# Mutating a minibinder against a Francisella iron-trafficking protein

The surface this binder covers is a stretch of helix and the loop that follows it, where leucines and isoleucines lie among polar side chains and exposed backbone. It belongs to the probable Fe(2+)-trafficking protein of Francisella tularensis subsp. holarctica.

Target sequence: MTKVFCKKYHQELDAIPFQPLPGELGKKIHNEISNKAWQAWLAHQTILINEYRLNLIEPKAKEFLKEEMYKFLFEGKEEKPEQFSEI

Starting minibinder, 92 residues: NKSVAKLKAQFRAVLPKIRAALRRVARLGPPSYVMENYREQYDALKKIAKDENISSEELKEYIIIAENLYENILIYARMLREKLRREAAQQQ

This is the structural model for those sequences.
């Protein structure tokens, strides 16, 4: 299993199996973010979509989620919203 | 052309996966506003899949959107099942 030094968790962890997004941002995530951190982001994204009733077809929703993804992975936002328990 | 036809087939293949995932989540009793939002997106993707004038670039984007919707529904189902298990354990 390929390892990366995960920037979110500051330790060597299993890499994401495949590049998760196209382009340079996707390469950055693949090289710098563990699969554990990526899965945590996907769970956080689910909360955001349901909390804000986001529509993934809409450009504004995609831009909002892209901004939240970057903050979650690289800017130290690790806490889940309290609404997570109310799924 | 052949590239567009392949992309259309790929896009249309995702839709049954989304429908099945929605039916599975619905059985878990999620809040109605969550299901309404998922269904609205699924219905929009179905309409898009019937559009004959979609470019290959648009199809690539919609395939990504559809796969993301599918994955989000599966993640939500897992989170909801875990929540229900915790609630059942606390009631014993």
């Amino acid at each position: 299993m390929t390892k990366v030094f995960c920037k979110k968790y500051h330790q060597e962890l299993d890499a994401i199996p495949f590049q998760p997004l196209p382009g340079e941002l996707g390469k950055k995530i693949h090289n710098e973010i563990s699969n554990k951190a990526w899965q945590a982001w996907l769970a956080h994204q689910t909360i955001l979509i349901n909390e804000y009733r986001l529509n993934l077809i809409e450009p504004k929703a995609k831009e909002f989620l892209k901004e939240e993804m970057y903050k979650f992975l690289f800017e130290g936002k690790e806490e889940k919203p309290e609404q997570f328990s109310e799924i | 052309n052949k590239s567009v036809a392949k992309l259309k087939a790929q896009f249309r293949a995702v839709l049954p996966k989304i429908r099945a995932a929605l039916r599975r989540v619905a059985r878990l009793g999620p809040p109605s506003y969550v299901m309404e939002n998922y269904r609205e997106q699924y219905d929009a993707l179905k309409k898009i899949a019937k559009d004959e004038n979609i470019s290959s670039e648009e199809l690539k984007e919609y395939i990504i959107i559809a796969e993301n919707l599918y994955e989000n529904i599966l993640i939500y189902a897992r989170m909801l099942r875990e929540k229900l298990r915790r609630e059942a354990a606390q009631q014993q």

Every structure and outcome here is a computer prediction, with nothing measured in a lab.

The binder's helix 2 runs along target residues N50 to I57. Its helix 3 covers target L42 to I49 and also reaches L56, I57 and K62. Each round mutates the best design so far, called the template, and is judged against it. Mutations are always in the binder.

## Round 1: Y76N

The predicted verdict on Y76N is reduced binding. Y76, on helix 3, rests against target T46, and asparagine keeps that contact. The smaller, more polar side chain may cover the surface less well, though the contacts alone don't explain the drop. Tyrosine stays.

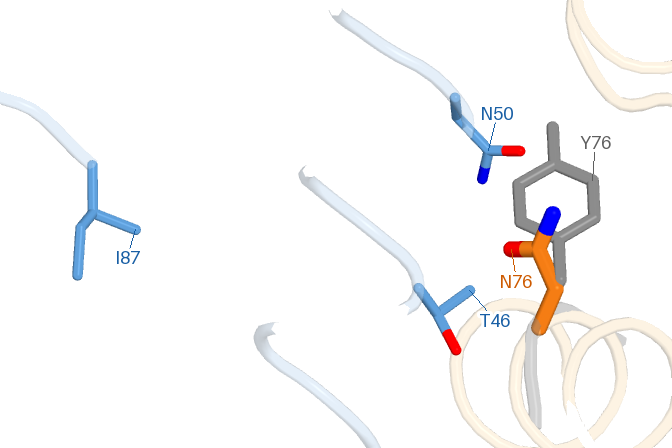
Y76N near target T46, N50 and I87, with the old side chain in gray, the new one in orange and target residues in blue. These views use one predicted model apiece and draw its polar contacts as dashes; a bond that most other predictions lack is treated as absent in the text.

## Round 2: Y38K and M79W

Together, Y38K and M79W are strongly unfavorable for predicted binding. In the template, Y38 on helix 2 hydrogen-bonds to target N50, while M79 on helix 3 nestles against target A43, T46 and I47. The variant cannot be placed reliably on the target and is dropped. Lysine may be a poor substitute for the ring, or tryptophan too bulky for methionine's spot.

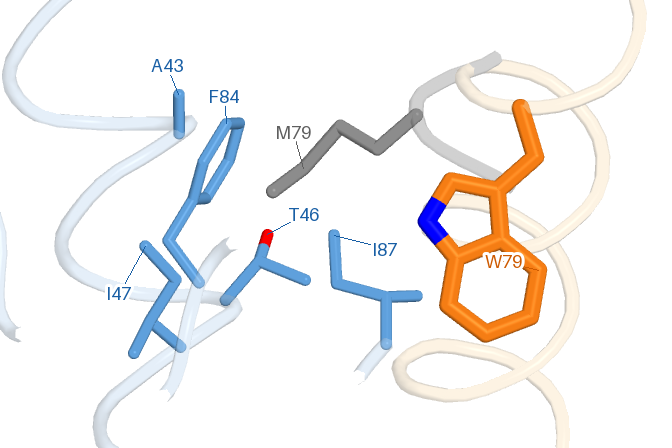
M79W, overlaid on the template's pose, with target A43, T46, I47, F84 and I87.

## Round 3: Y38P

Applied to this binder, Y38P is predicted to be highly detrimental to binding. No trustworthy bound arrangement emerges, and the template stands. Proline lacks tyrosine's hydroxyl for bonding to target N50 and also tends to break helices, so the damage could involve both the contact and the shape of helix 2.

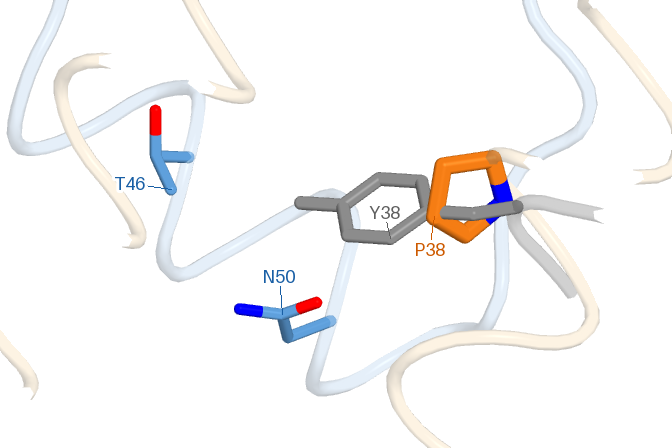
Y38P beside target T46 and N50.

## Round 4: Y33R and L69M

After Y33R and L69M, the binder is expected to show a large loss in affinity. Y33, on helix 2, lies against target R53, and arginine in its place brings two positive charges together. On helix 3, M69 meets target L56 more fully than leucine did.

Elsewhere, binder Y38 and N72 pick up target I49 and Q45 respectively, while binder N37 and Y76 lose their packing with target R53 and T46. Repulsion is a plausible culprit, but neither mutation is tested alone, and neither is kept.

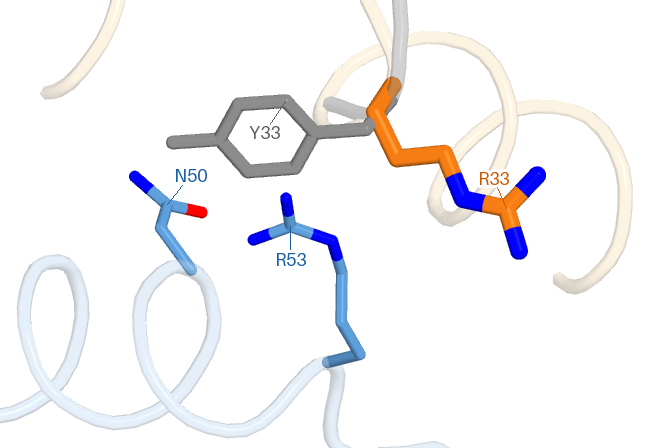
Y33R with target N50 and R53.

## Round 5: Y33L and I75L

For Y33L with I75L, computed binding is much lower. The template sets Y33 against target R53 and I75, on helix 3, against target L42 and T46. The variant's placement is too uncertain to read new contacts. Losing a flat ring beside arginine could matter, as could the altered branching at position 75. Both mutations are discarded.

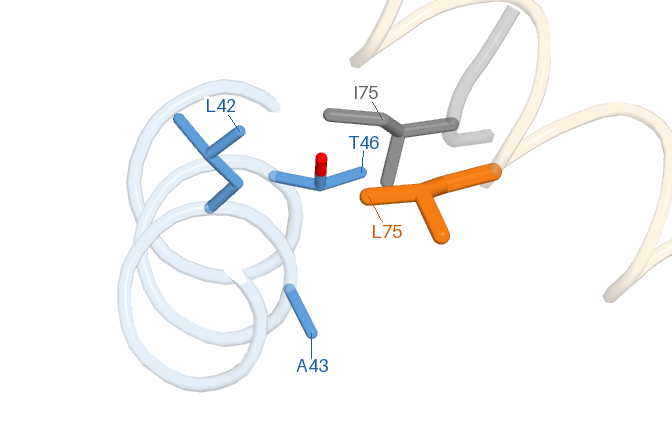
I75L with target L42, A43 and T46.

## Round 6: E71R

The predicted verdict on E71R is improved binding. E71, on helix 3, has no lasting contact with the target, whereas arginine lies against target L42. Although charged at its tip, arginine has a long hydrocarbon stem, and its extra reach probably lets it cover the leucine. E71R joins the template.

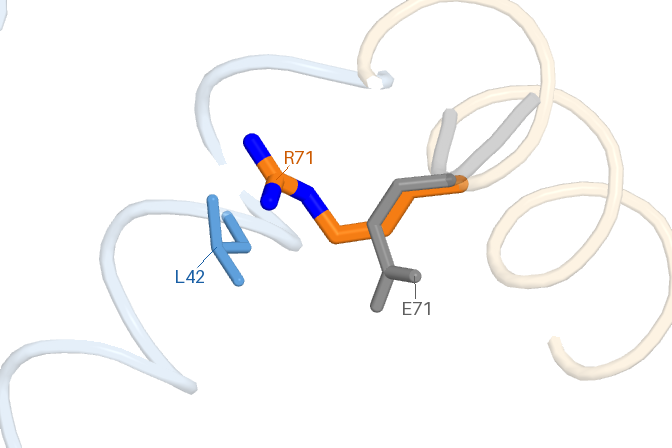
E71R next to target L42.

## Round 7: I65E, N72D and Y76W

The combination of I65E, N72D and Y76W is very unfavorable for modelled binding. All three sit on helix 3, where I65 touches target L56 and I57, N72 hydrogen-bonds to target T46 and touches I49, and Y76 leans on T46. The variant finds no dependable position and is set aside. A likely cost is placing two negative charges against largely hydrophobic surface, away from water.

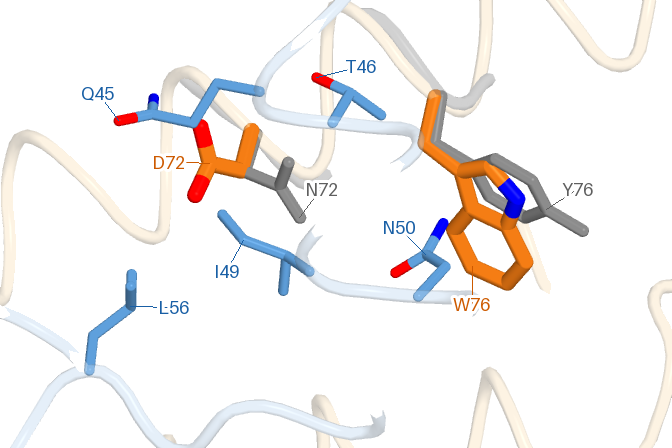
N72D and Y76W, overlaid on the template's pose, with target Q45, T46, I49, N50 and L56.

## Round 8: Y62P, N68F and I75T

Applied together, Y62P, N68F and I75T are predicted to be severely detrimental to binding. N68 only grazes target L56, while phenylalanine spreads over Q45, I49 and L56. However, position 62 loses its faint touch on target I57, T75 merely brushes the target L42 and T46 that isoleucine covered, and binder R71 leaves L42. A proline within helix 3 and looser packing around position 75 may outweigh anything the ring adds. The template is unchanged.

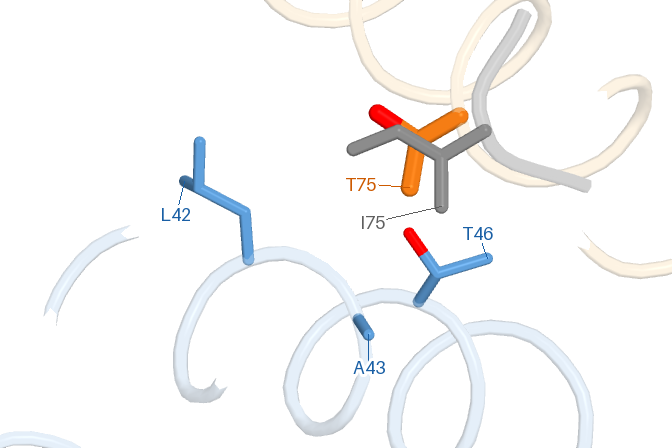
I75T facing target L42, A43 and T46.

## Round 9: Y38W, L45F and I75M

After Y38W, L45F and I75M, predicted affinity falls far below the template's. On helix 2, W38 preserves the hydrogen bond to target N50, and F45 preserves the contact with target I57. M75 holds target T46 but gives up L42, which binder R71 also loses, and binder I65 slips off target I57. Uncovering these hydrophobic residues may be the cost. None of the three is retained.

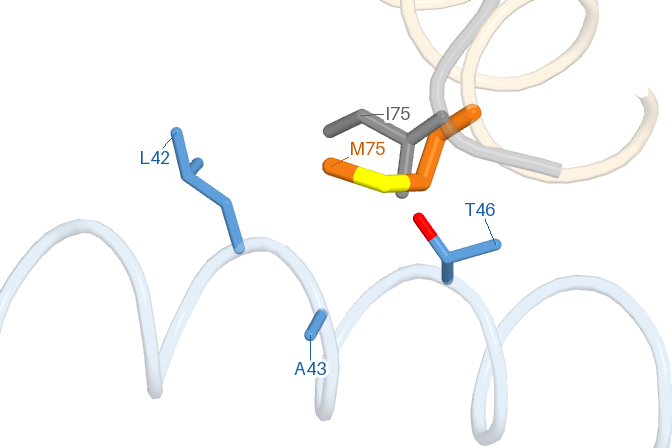
I75M alongside target L42, A43 and T46.

## Round 10: Q41L, Y62R and R71K

For Q41L, Y62R and R71K, modelled binding is far lower. Q41, on helix 2, hydrogen-bonds to the backbone of target L54 and L56. Leucine sits against target N55 and L56, but its side chain cannot form those bonds. R62, like tyrosine, only skims target I57, while K71 fails to keep arginine's contact with target L42. Binder L45 also loses target I57. The missing backbone bonds and uncovered L42 are reasonable suspects, and the template stays.

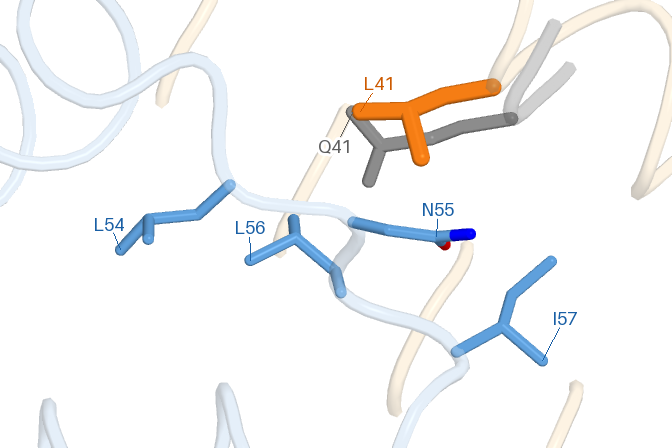
Q41L by target L54, N55, L56 and I57.

## Round 11: A44L

The predicted verdict on A44L is essentially unchanged binding. Alanine on helix 2 hardly reaches target I57, and leucine makes full contact. Binder L45 and I65 already cover that residue, which may leave little to gain. A44 remains.

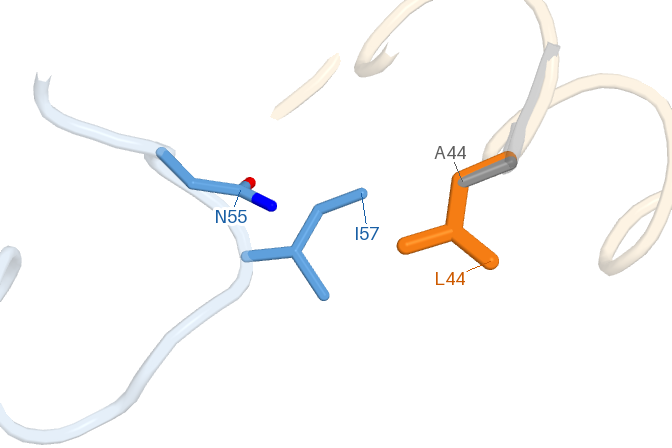
A44L near target N55 and I57.

## Round 12: Y38F, Y62D and L69F

As a set, Y38F, Y62D and L69F are strongly unfavorable for computed binding. Without the hydroxyl, F38 loses the hydrogen bond to target N50 and scarcely touches it. D62 loses tyrosine's slight contact with target I57, and F69 meets target L56 as lightly as leucine did. Nearby packing shifts both ways, with binder I48 gaining target I57 and binder N72 losing target I49, for example. The lost bond may contribute, but its effect is not isolated. The set is dropped.

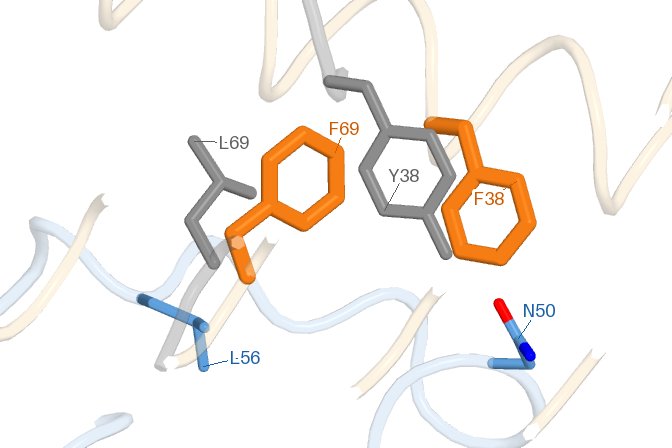
Y38F and L69F with target N50 and L56.

## Round 13: N37Y, I65E and M79N

In this binder, N37Y, I65E and M79N are predicted to be very harmful to binding. N37, on helix 2, normally touches target R53 and bonds to the backbone of L54. I65 covers target L56 and I57, and M79 covers target A43 and T46. No credible complex emerges, so the template stands. Tyrosine may crowd the loop, while the other mutations make hydrophobic contact points polar.

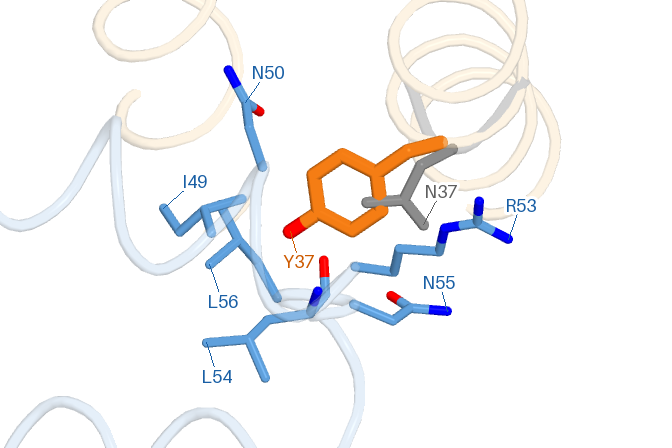
N37Y, overlaid on the template's pose, with target I49, N50 and R53 through L56.

## Round 14: K50A, N68L and N72V

After K50A, N68L and N72V, the binder is expected to gain affinity over the template. L68 turns asparagine's glancing touch on target L56 into close packing. V72 gives up a hydrogen bond to target T46 but fits against both T46 and I49. Binder Y38 and L69 also settle onto target N50 and L56 respectively.

Binder position 50, on helix 2, has no consistent target contact before or after. The gain therefore plausibly comes from a more hydrophobic face on helix 3, though no single mutation can be credited. All three enter the template.

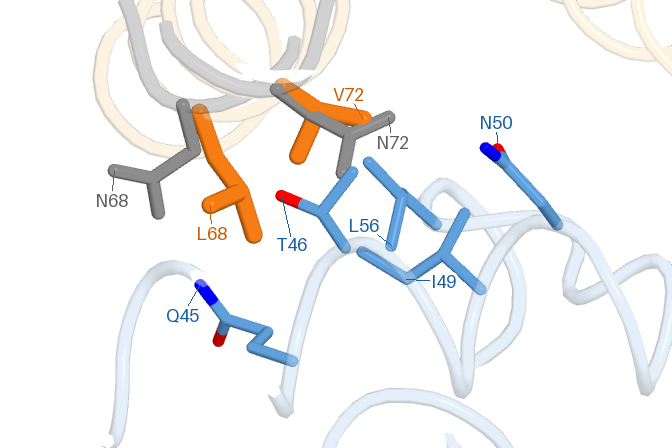
N72V and N68L with target Q45, T46, I49, N50 and L56.

## Round 15: P31K and Q41N

For P31K with Q41N, predicted binding is higher. P31, in a binder loop, has no stable partner on the target, but lysine hydrogen-bonds to the backbone of target E86 and lies against I87, at the C-terminus. N41 keeps glutamine's bonds to the backbone of target L54 and L56, and its packing moves from N55 to L56.

Binder Y62 and L68 gain target I57 and I49 respectively, while binder L45 and Y76 lose target I57 and T46. Either the hold on the tail or the shorter amide's fit could be responsible. Both mutations are carried forward.

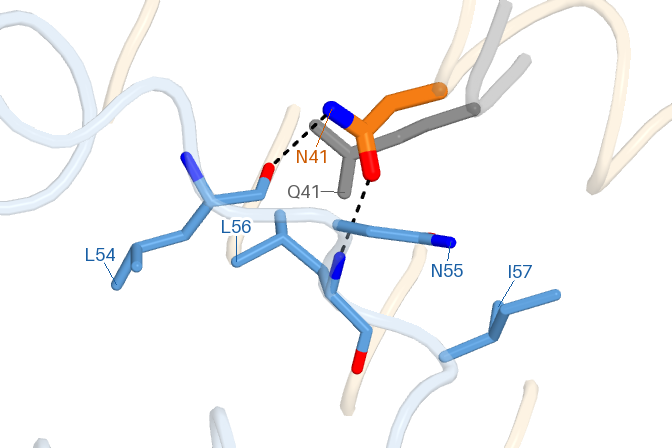
Q41N beside target L54, N55, L56 and I57.

## Round 16: E61K

The computed verdict on E61K is roughly unchanged binding. E61, on helix 3, forms a salt bridge with target K62, and lysine makes no persistent contact. The bridge seems to contribute little, as is common for charge pairs that water can reach. The template keeps E61.

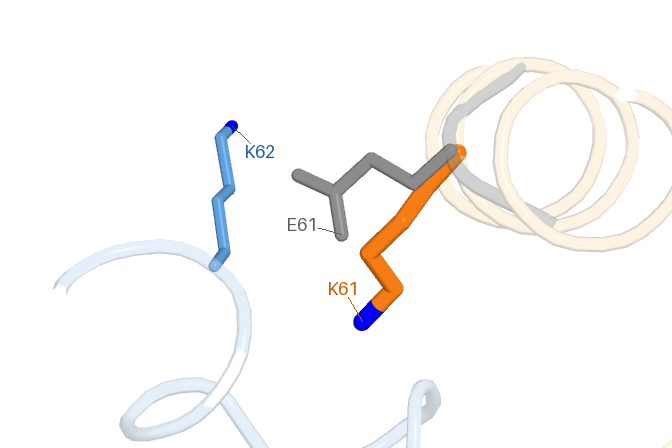
E61K and target K62.

## Round 17: V34S and E61R

Paired, V34S and E61R are highly unfavorable for predicted binding. V34, on helix 2, rests on target N50, whereas serine hydrogen-bonds to target E86. R61 gives up the bridge to target K62 and just brushes I57. Binder K31 loses target E86 and I87, and binder Y33 loses a hydrogen bond it makes to target E51 in the template.

Since E61K removed the bridge at little predicted cost, suspicion falls on V34S, although arginine need not behave like lysine. Neither mutation is kept.

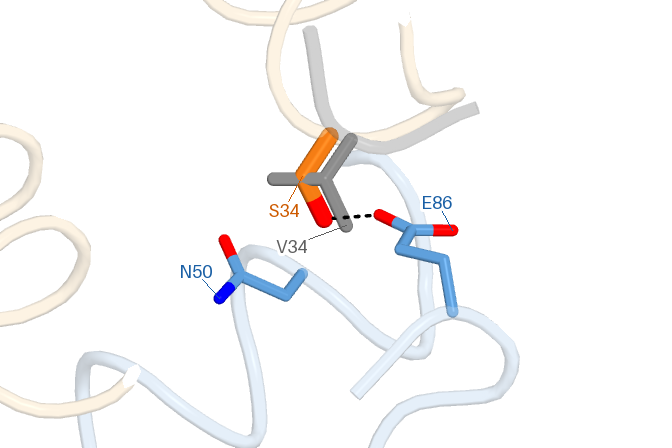
V34S with target N50 and E86.

## Round 18: N37L and N41D

Applied to the template, N37L and N41D are predicted to be detrimental to binding. L37 touches target I49 and R53 but loses the bond to the L54 backbone. D41 bonds to the backbone of target L56 and I57 in place of L54 and L56, consistent with aspartate accepting hydrogen bonds but lacking an amide's donor.

New contacts appear, including a bond from binder E40 to target N55, but binder K31 releases the target's tail and binder Y33 loses its bond to target E51. Those losses and the ones at L54 may outweigh the additions. The template stays.

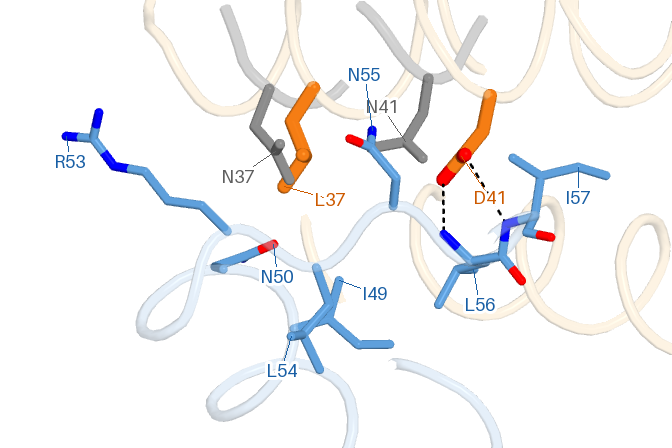
N41D and N37L with target I49, N50 and R53 through I57.

## The resulting design

The best design is the template from round 15, carrying P31K, Q41N, K50A, N68L, E71R and N72V. It is predicted to bind far better than the start, and its interface is modelled with confidence.

Final sequence: NKSVAKLKAQFRAVLPKIRAALRRVARLGPKSYVMENYRENYDALKKIAADENISSEELKEYIIIAELLYRVILIYARMLREKLRREAAQQQ

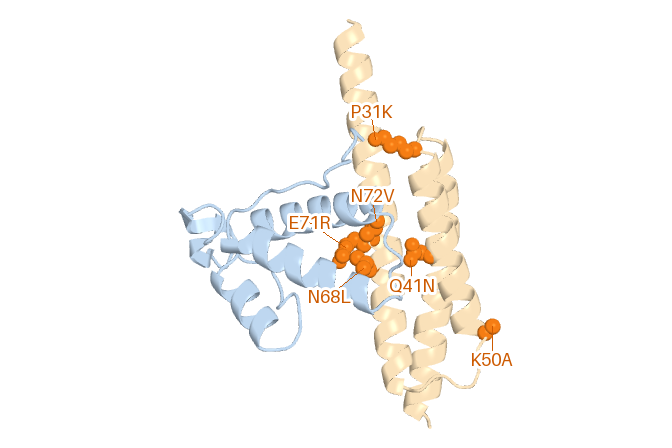
The final complex, with the target in pale blue, the binder in pale orange and side chains that differ from the start as orange spheres.

## What this target wants from a binder

The predictions favor a hydrophobic face on helix 3. Binder I65, L68, L69 and V72 cover the target from I57 and L56 across to I49 and T46, and binder I75 and M79 extend that cover to target L42, A43 and I47. Arginine at binder position 71, the only mutation that helps when tried alone, lies on target L42 and in the final model also bonds to Q45. At position 76, tyrosine is preferred to asparagine.

On helix 2, they favor well-placed polar groups: amides at 37 and 41 for the target backbone at L54 and L56, Y38 for target N50, and Y33 for target E51 and R53. Binder V34 adds nonpolar contact with N50. The target's tail offers a further hold, with binder K31 bonding to E86 and joining binder Y76, M79, L80 and K83 around target I87.

The predictions argue against prolines in the contact helices, acidic or small polar residues on the hydrophobic face, a positive charge beside target R53, and the replacements tried for binder Y38 and I75. Most of those warnings come from combined mutations, so individual blame is uncertain. Extra bulk at binder position 44 and the salt bridge to target K62 make little predicted difference.